Shaping a Minibinder Against a Rhodosorus marinus Cyclin

The binder covers a patch of helices and loops on a cyclin from the red alga Rhodosorus marinus, where hydrophobic side chains lie among charged and polar ones. The binder has 68 residues and meets this surface with two helices. Every structure here is computed rather than measured, and each effect on binding is a judgment drawn from how a predictive model rates the interface.

Target sequence, possibly one domain of the protein: MDLSISFEDEEYLPLTDTELIDAVCETLEWECNKCGGVGPGSIPQEFSLRAKGSISIAAYVARLYEFLDCSDSVFVTALIYLRRIQRLNGDNRLTHLNVQKLFATATLLALKFLDDEHYGNDYMAQIFGMASLEEINRLEVSMLSLLGFRMSVSSEEFFREKALMMNDMVSSPTVFSMTVNQSLAVRV

Starting binder: MRRLKLEDVEDVDPGDDPVTITFDDGDQFTVHMLEQIREAAGDPEAEAEVIEQAREALEAFLDLLEAQ

Here is the predicted structure of the unmutated complex.
């Protein structure tokens, strides 16, 4: 028996933390770019930054992942909530101005729905970079209204979203995908 | 700051016994609401009932905030 083979089996393990972060980022970038200059539709302006932020989507997602120590199911569920919001009204769009607050708020709701233990909103506002406890509470309530309080995610819906995430990660543009491909060198 | 439960908000009558409520109370309101929805998940009829109650309670909560 060749003992050198057993060490290589570890390289075929499921998604790493970097792969999850990259998949989320590619999905969010894809959604922001597909509108071609169309505005946010009926999504409330309170989710919008005044100007495109200095922090990239990738850096923001990595920050949330680092500080929240949450399962990948939280991020997948958050993306499902954002997809439902966009599909609820054909005009609703993720934009580079609203995506960070939308993703942060969706992550917060997913955390609270999936986990019995969670941080208070005053601490979460600091992690999300929100101005105040009042702001995060207002965004949370606003997103519940947008979602119609439908928080449950079926296993079919969960795995469909996860499959879409993996497809978006593979389909990145060459320059942007060089960073993703470095993270996925074994798979590409 | 007082922590209100979802069902407590629907019992408040601002005309008879005014209560001061802020968005700071919203943190516990949201947590309680999500807990009830999660407990009803998997039973479509129970979940629909809890969702309707949550929607009505949120409207009542927002009305109380605006009255202040």
């Amino acid at each position: 028996m060749d003992l050198s083979i057993s060490f290589e089996d570890e390289e075929y393990l499921p998604l790493t933390d970097t792969e999850l972060i990259d998949a989320v980022c590619e999905t969010l970038e894809w959604e922001c770019n597909k509108c071609g200059g169309v505005g946010p539709g009926s999504i409330p302006q309170e989710f919008s930054l005044r100007a495109k932020g200095s922090i990239s989507i990738a850096a923001y997602v990595a920050r949330l992942y680092e500080f929240l120590d949450c399962s990948d199911s939280v991020f997948v569920t958050a993306l499902i909530y954002l997809r439902r919001i966009q599909r609820l009204n054909g005009d609703n769009r993720l934009t580079h101005l609203n995506v960070q607050k939308l993703f942060a708020t969706a992550t917060l709701l997913a955390l609270k729905f999936l986990d019995d233990e969670h941080y208070g909103n005053d601490y979460m506002a600091q992690i999300f970079g929100m101005a105040s406890l009042e702001e995060i509470n207002r965004l949370e309530v606003s997103m519940l209204s947008l979602l119609g309080f439908r928080m449950s995610v079926s296993s079919e819906e969960f795995f469909r979203e996860k499959a879409l995430m993996m497809n978006d990660m593979v389909s990145s543009p060459t320059v942007f995908s060089m960073t993703v491909n470095q993270s996925l060198a074994v798979r590409v | 700051m007082r922590r209100l439960k979802l069902e407590d908000v629907e019992d408040v009558d601002p005309g008879d016994d005014p209560v001061t409520i802020t968005f700071d109370d919203g943190d516990q309101f949201t947590v309680h609401m999500l807990e009830q929805i999660r407990e009803a998940a998997g039973d479509p009829e129970a979940e629909a009932e809890v969702i309707e109650q949550a929607r009505e309670a949120l409207e009542a909560f927002l009305d109380l905030l605006e009255a202040q």

Each candidate mutates the incumbent, the best design so far, and is compared with it. All mutations are in the binder.

Candidate 1. In the isoleucine 37 to tyrosine variant, predicted recognition of the target is far poorer. On the binder's first helix, Ile37 sits against the target's Phe113, Phe149 and Met151. The variant cannot be placed with confidence, so its contacts are unknown, but this hydrophobic cluster may have no room for a large ring with a polar tip.

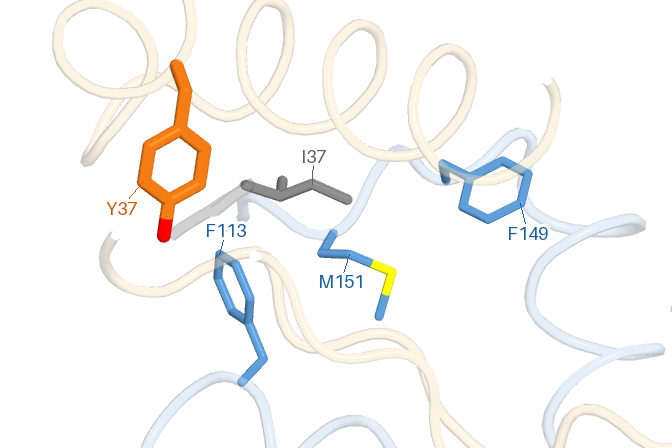
Isoleucine 37 to tyrosine, overlaid on the incumbent's pose beside target Phe113, Phe149 and Met151, with the old side chain gray, the new one orange and target residues blue. Throughout, dashed lines are the polar contacts of just the one model drawn; some don't hold up in repeat predictions, and the text doesn't count them.

Candidate 2. In the aspartate 27 to asparagine variant, the modelled interaction with the target is weakened. Asp27, in the first helix, forms a salt bridge with target Lys112 and hydrogen-bonds to the side chain and backbone of target Asn121. No reliable pose emerges for the mutant. Asparagine keeps the shape but drops the charge, which suggests that the salt bridge outweighs any repulsion from the target's nearby Glu140.

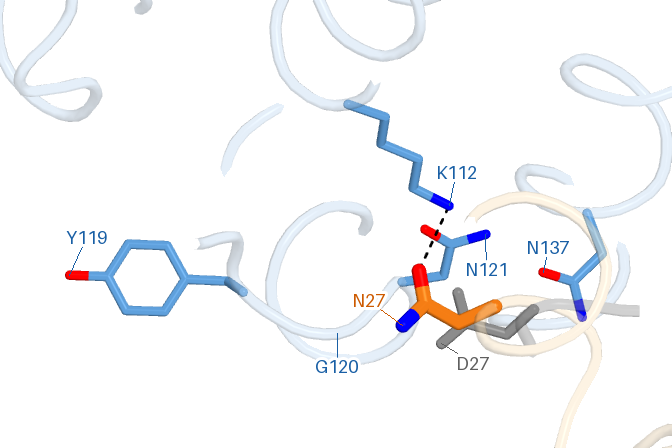
Aspartate 27 to asparagine, with target Lys112, Asn121 and Asn137.

Candidate 3. Under phenylalanine 23 to isoleucine and alanine 54 to phenylalanine, predicted binding is impaired. Phe23, in the first helix, rests on target Arg138 and makes a backbone hydrogen bond to target Asn137, while Ala54, in the second, touches target Phe149. A ring in place of a methyl group could crowd that spot, but the pose is uncertain and either mutation may be responsible.

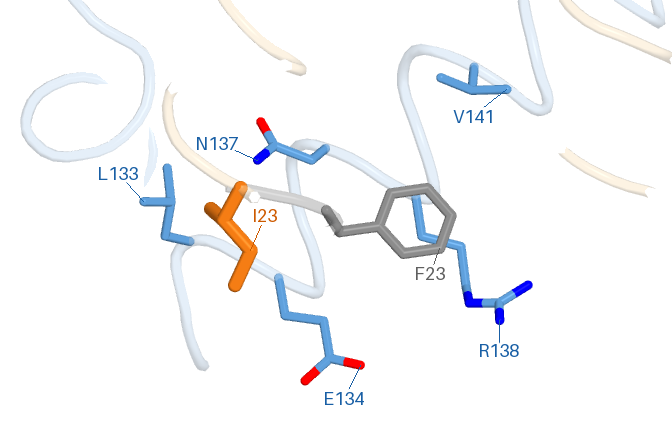
Phenylalanine 23 to isoleucine, with target Leu133, Asn137 and Arg138.

Candidate 4. Incorporating leucine 34 to alanine and isoleucine 51 to asparagine is expected to reduce affinity sharply. Leu34 reaches from the first helix to the target's Lys112 and Met151, and Ile51 from the second to its Phe149 and Arg150. The model finds no convincing arrangement for the variant. Both mutations strip away nonpolar surface, a plausible cause, though their shares cannot be separated.

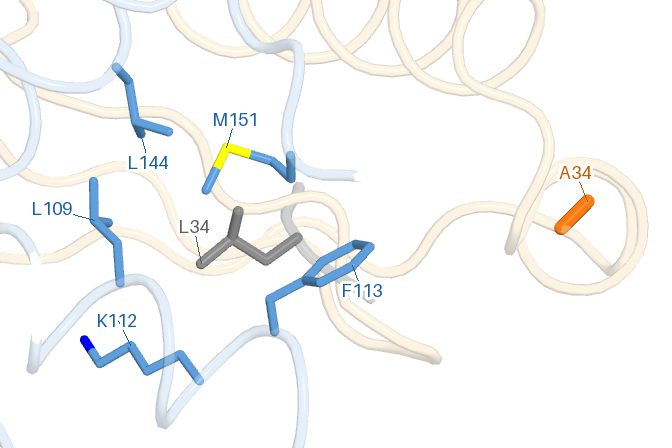
Leucine 34 to alanine, overlaid on the incumbent's pose near target Lys112, Phe113 and Met151.

Candidate 5. The predicted outcome for glutamate 47 to leucine, relative to the incumbent, is a large loss. Glu47, in the second helix, hydrogen-bonds to Ser152 in a target loop. Leucine's side chain cannot do so, and the variant's placement becomes unreliable. This position appears to need a polar partner for the serine.

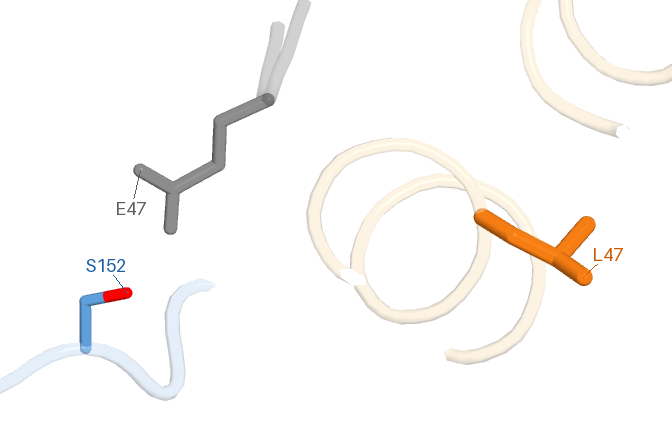
Glutamate 47 to leucine, overlaid on the incumbent's pose beside target Ser152.

Candidate 6. In the isoleucine 51 to glutamine variant, computed recognition of the target is much poorer, with no trustworthy pose. Here position 51 changes alone. Its branched hydrocarbon, which lies against the target's Phe149 and Arg150, gives way to a flexible polar amide that probably covers the aromatic ring less well.

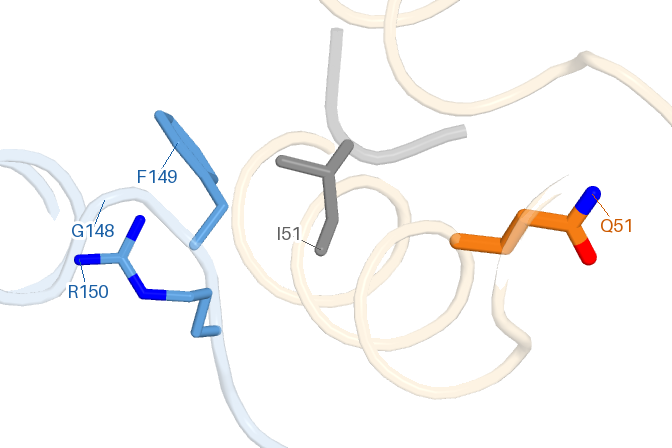
Isoleucine 51 to glutamine, overlaid on the incumbent's pose near target Gly148, Phe149 and Arg150.

Candidate 7. With arginine 38 to tyrosine and arginine 55 to isoleucine, the predicted interaction is greatly weakened. Arg38, in the first helix, leans on target Phe113, hydrogen-bonds to its backbone and forms a salt bridge with target Asp116. Arg55, in the second, lies against target Phe149. Tyrosine cannot supply the salt bridge, making it the likelier cause, but the mutations are paired and the new contacts are unresolved.

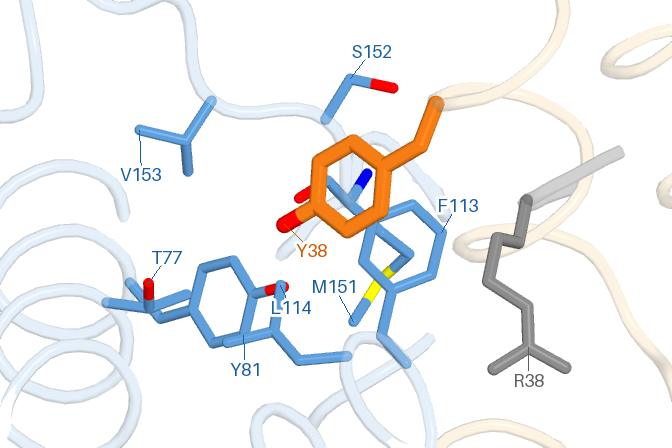
Arginine 38 to tyrosine, overlaid on the incumbent's pose near target Phe113, Leu114 and Met151.

Candidate 8. Binding under threonine 30 to isoleucine is predicted to improve. Thr30, in the first helix, touches target Glu140; isoleucine keeps that contact and also reaches target Leu144, as binder Met33 now does. Exchanging a hydroxyl for more hydrocarbon seems to suit this nonpolar neighbor, even though binder Ile37 slips off target Phe149 and Met151, and binder Ala54 off Phe149. This candidate replaces the starting design as incumbent.

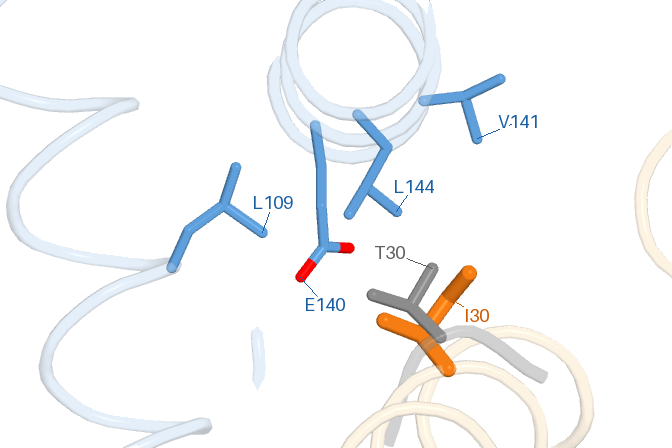
Threonine 30 to isoleucine, with target Leu109, Glu140, Val141 and Leu144.

Candidate 9. Incorporating arginine 55 to lysine and leucine 62 to glutamine is expected to leave affinity about the same. Lysine preserves the charge and the contact with target Phe149, and adds target Gly148. Position 62, farther along the second helix, only grazes target Val141 before and after, so it probably matters little. Binder Ile37 and Ala54 return to Phe149 without evident benefit, and the incumbent stands.

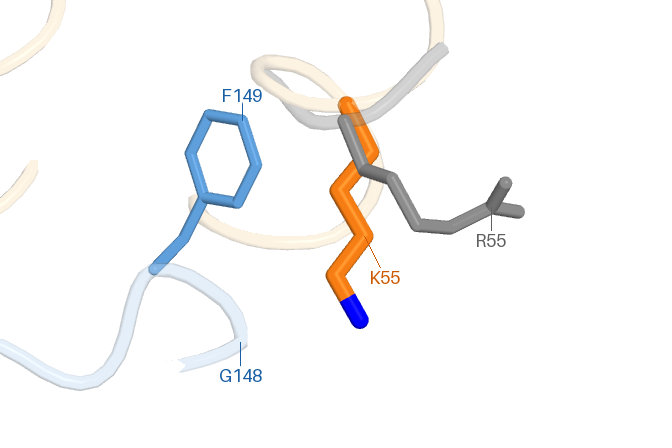
Arginine 55 to lysine, with target Gly148 and Phe149.

Candidate 10. For phenylalanine 23 to tyrosine with arginine 55 to histidine, the computed outcome is a loss. In the incumbent, Phe23 now lies on target Leu133 and Asn137; tyrosine retains both and adds Glu134. His55 still meets target Phe149, as does binder Ala54 again, while binder Met33 leaves target Leu144. These small shifts offer no clear explanation.

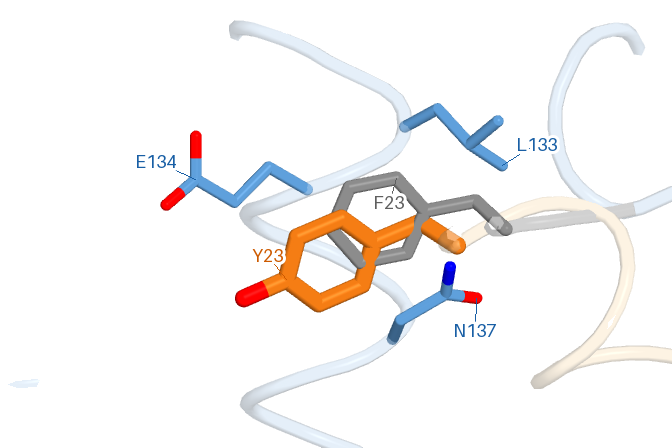
Phenylalanine 23 to tyrosine, with target Leu133, Glu134 and Asn137.

Candidate 11. In the variant with alanine 41 to tyrosine and glutamate 47 to histidine, predicted recognition is poorer. Ala41, in a binder loop, scarcely reaches target Ser152, whereas tyrosine presses against it, and His47 keeps the hydrogen bond to that serine. Binder Leu34 gains target Phe113 and Ala54 gains Phe149, but Met33 again loses Leu144. The cause is unclear, and keeping the hydrogen bond evidently does not guarantee a favorable prediction.

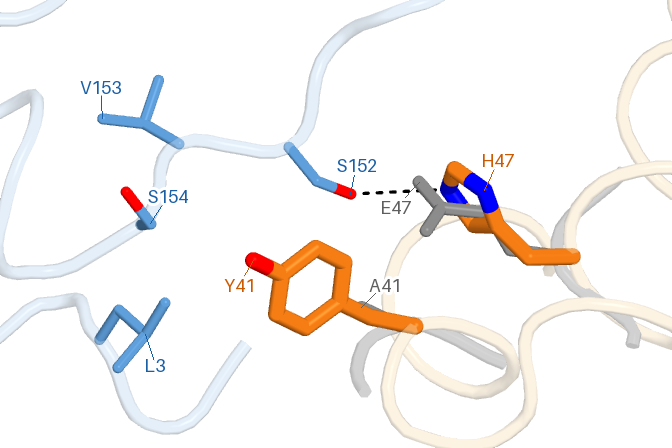
Alanine 41 to tyrosine and glutamate 47 to histidine, with target Leu3, Ser152, Val153 and Ser154.

Candidate 12. With arginine 38 to lysine and glutamate 47 to serine, the modelled interaction is severely weakened, and the binder's position is left in doubt. Lysine stays positive but lacks the broad guanidinium group with which arginine can engage both the target's Asp116 and its Phe113 backbone. Serine may be too short to reach target Ser152. Either shortfall could contribute.

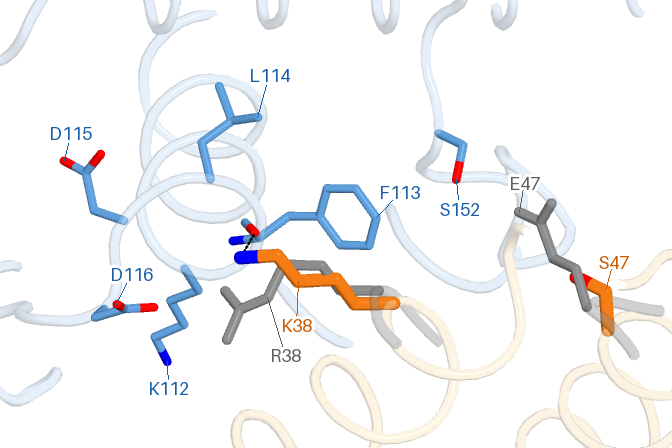
Arginine 38 to lysine and glutamate 47 to serine, with target Phe113, Asp116 and Ser152.

Candidate 13. Under glutamate 47 to glutamine and isoleucine 51 to glycine, predicted binding is badly impaired, and no dependable pose results. Glutamine could in principle still hydrogen-bond to target Ser152. Glycine removes the side chain covering target Phe149 and Arg150 and tends to destabilize helices. Given candidate 6, that alone might suffice, so little is learned about glutamine.

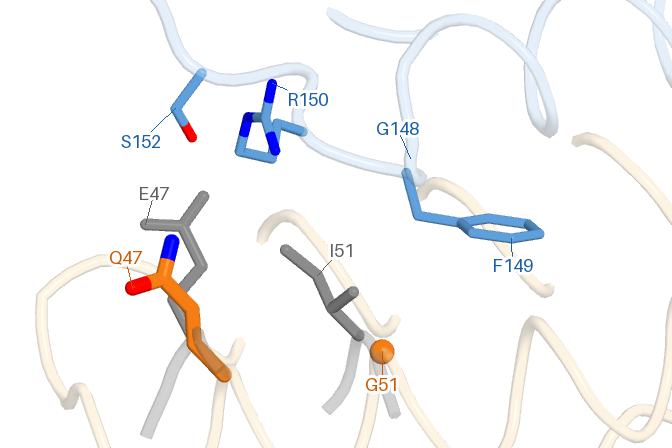
Isoleucine 51 to glycine and glutamate 47 to glutamine, with target Phe149, Arg150 and Ser152.

Candidate 14. Incorporating glutamate 47 to arginine and leucine 58 to tyrosine is expected to reduce affinity greatly. The former reverses the charge facing target Ser152. The latter puts a bulky ring where the second helix's leucine fits against target Val141 and Phe149. Both could disturb the fit, but the complex is too uncertain to say which does.

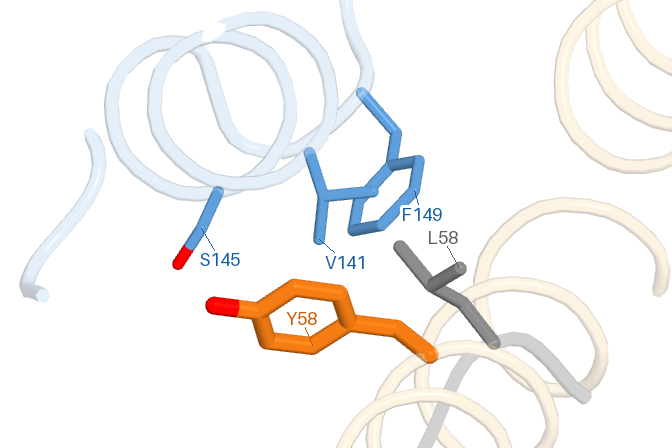
Leucine 58 to tyrosine, with target Val141, Ser145 and Phe149.

Candidate 15. For phenylalanine 23 to aspartate with alanine 54 to serine, the predicted outcome is a gain. Asp23 stays against target Leu133 but gives up Asn137, and Ser54, like the alanine, only brushes target Phe149. Binder Leu34 picks up target Phe113. The contacts do not readily explain the result, although position 23 clearly need not be aromatic. Both mutations pass into the new incumbent.

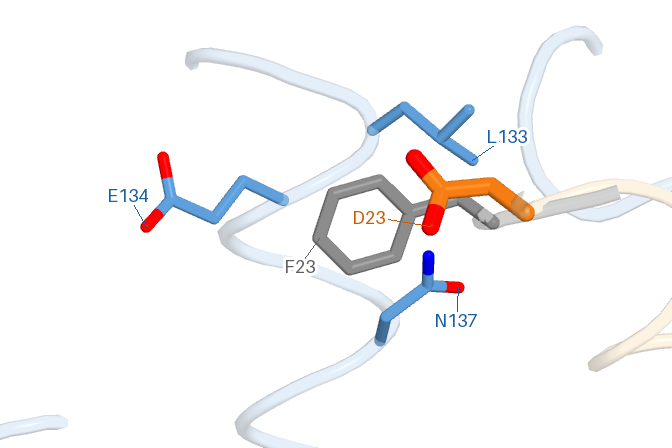
Phenylalanine 23 to aspartate, with target Leu133, Glu134 and Asn137.

Candidate 16. In the variant with glycine 26 to leucine and arginine 55 to glutamate, predicted recognition is far better. Gly26, in the first helix, has no lasting contact, whereas leucine settles against target Asn137 and should favor helix formation. Binder Asp23 gains a backbone hydrogen bond to Asn137, while Leu34 loses target Phe113. Glu55 still lies on target Phe149 despite the reversed charge. The new packing is an attractive explanation, but neither mutation is tested alone. This candidate becomes the incumbent.

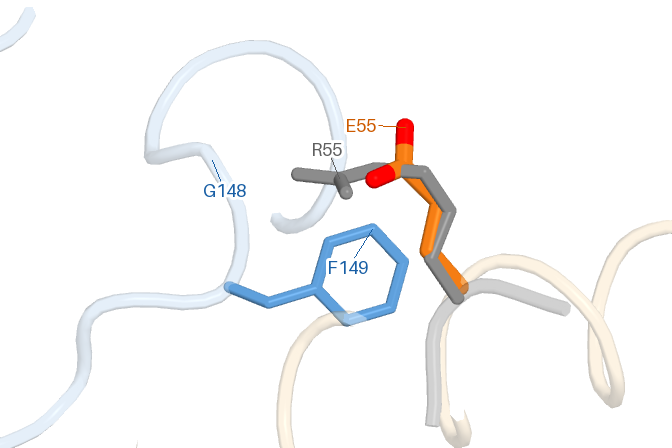
Arginine 55 to glutamate, with target Gly148 and Phe149.

Candidate 17. With glutamate 52 to arginine and alanine 60 to isoleucine, the modelled interaction is essentially preserved. Both positions are in the second helix, and neither makes sustained contact with the target before or after, which probably explains the indifference to charge and size. The incumbent is kept.

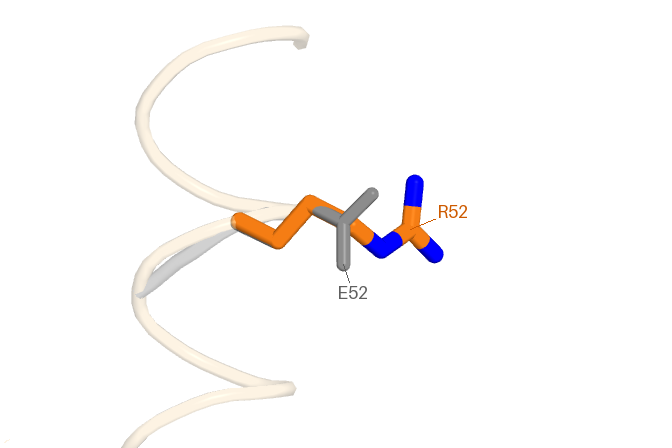
Glutamate 52 to arginine, with no target residue near enough to be drawn.

The best design overall is candidate 16, which carries Asp23, Leu26, Ile30, Ser54 and Glu55. Its interface is modelled with confidence, and it is predicted to bind far better than the starting design.

Final binder: MRRLKLEDVEDVDPGDDPVTITDDDLDQFIVHMLEQIREAAGDPEAEAEVIEQSEEALEAFLDLLEAQ

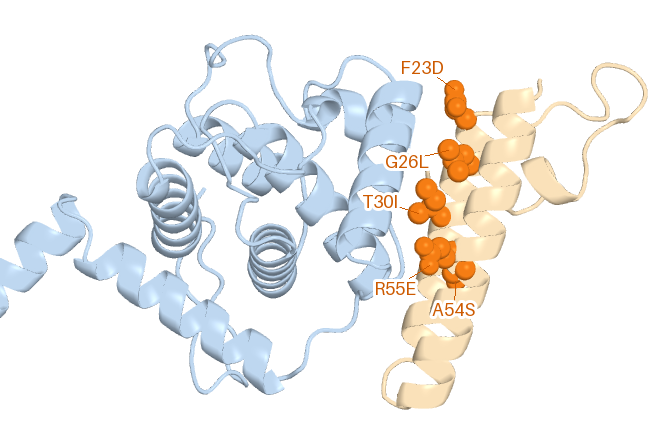
The final complex, with the target pale blue, the binder pale orange and side chains that differ from the start as orange spheres.

Against this target, the predictions favor a hydrophobic center flanked by specific polar contacts. The center calls for aliphatic binder residues: Ile37 on target Phe113, Ile51 on Phe149 and Arg150, and Ile30 beside Glu140, with binder Met33 covering target Leu144 and Phe149. Binder Leu34 and Leu58 also belong to this center, though they are changed only in pairs. Around it, the predictions favor a negative Asp27 for target Lys112 and Asn121, Glu47 for target Ser152 and, on paired evidence, Arg38 for target Asp116 and the Phe113 backbone.

The favored design also sets binder Asp23 and Leu26 against target Leu133 and Asn137, and Glu55 against Phe149, though their individual contributions are unknown. Binder positions 52, 60 and 62 appear permissive. The changes to avoid are a bulky ring at 37, a polar or missing side chain at 51, loss of the charge at 27, and replacement of Arg38 or Glu47, for which no substitute tried appears in a favored design.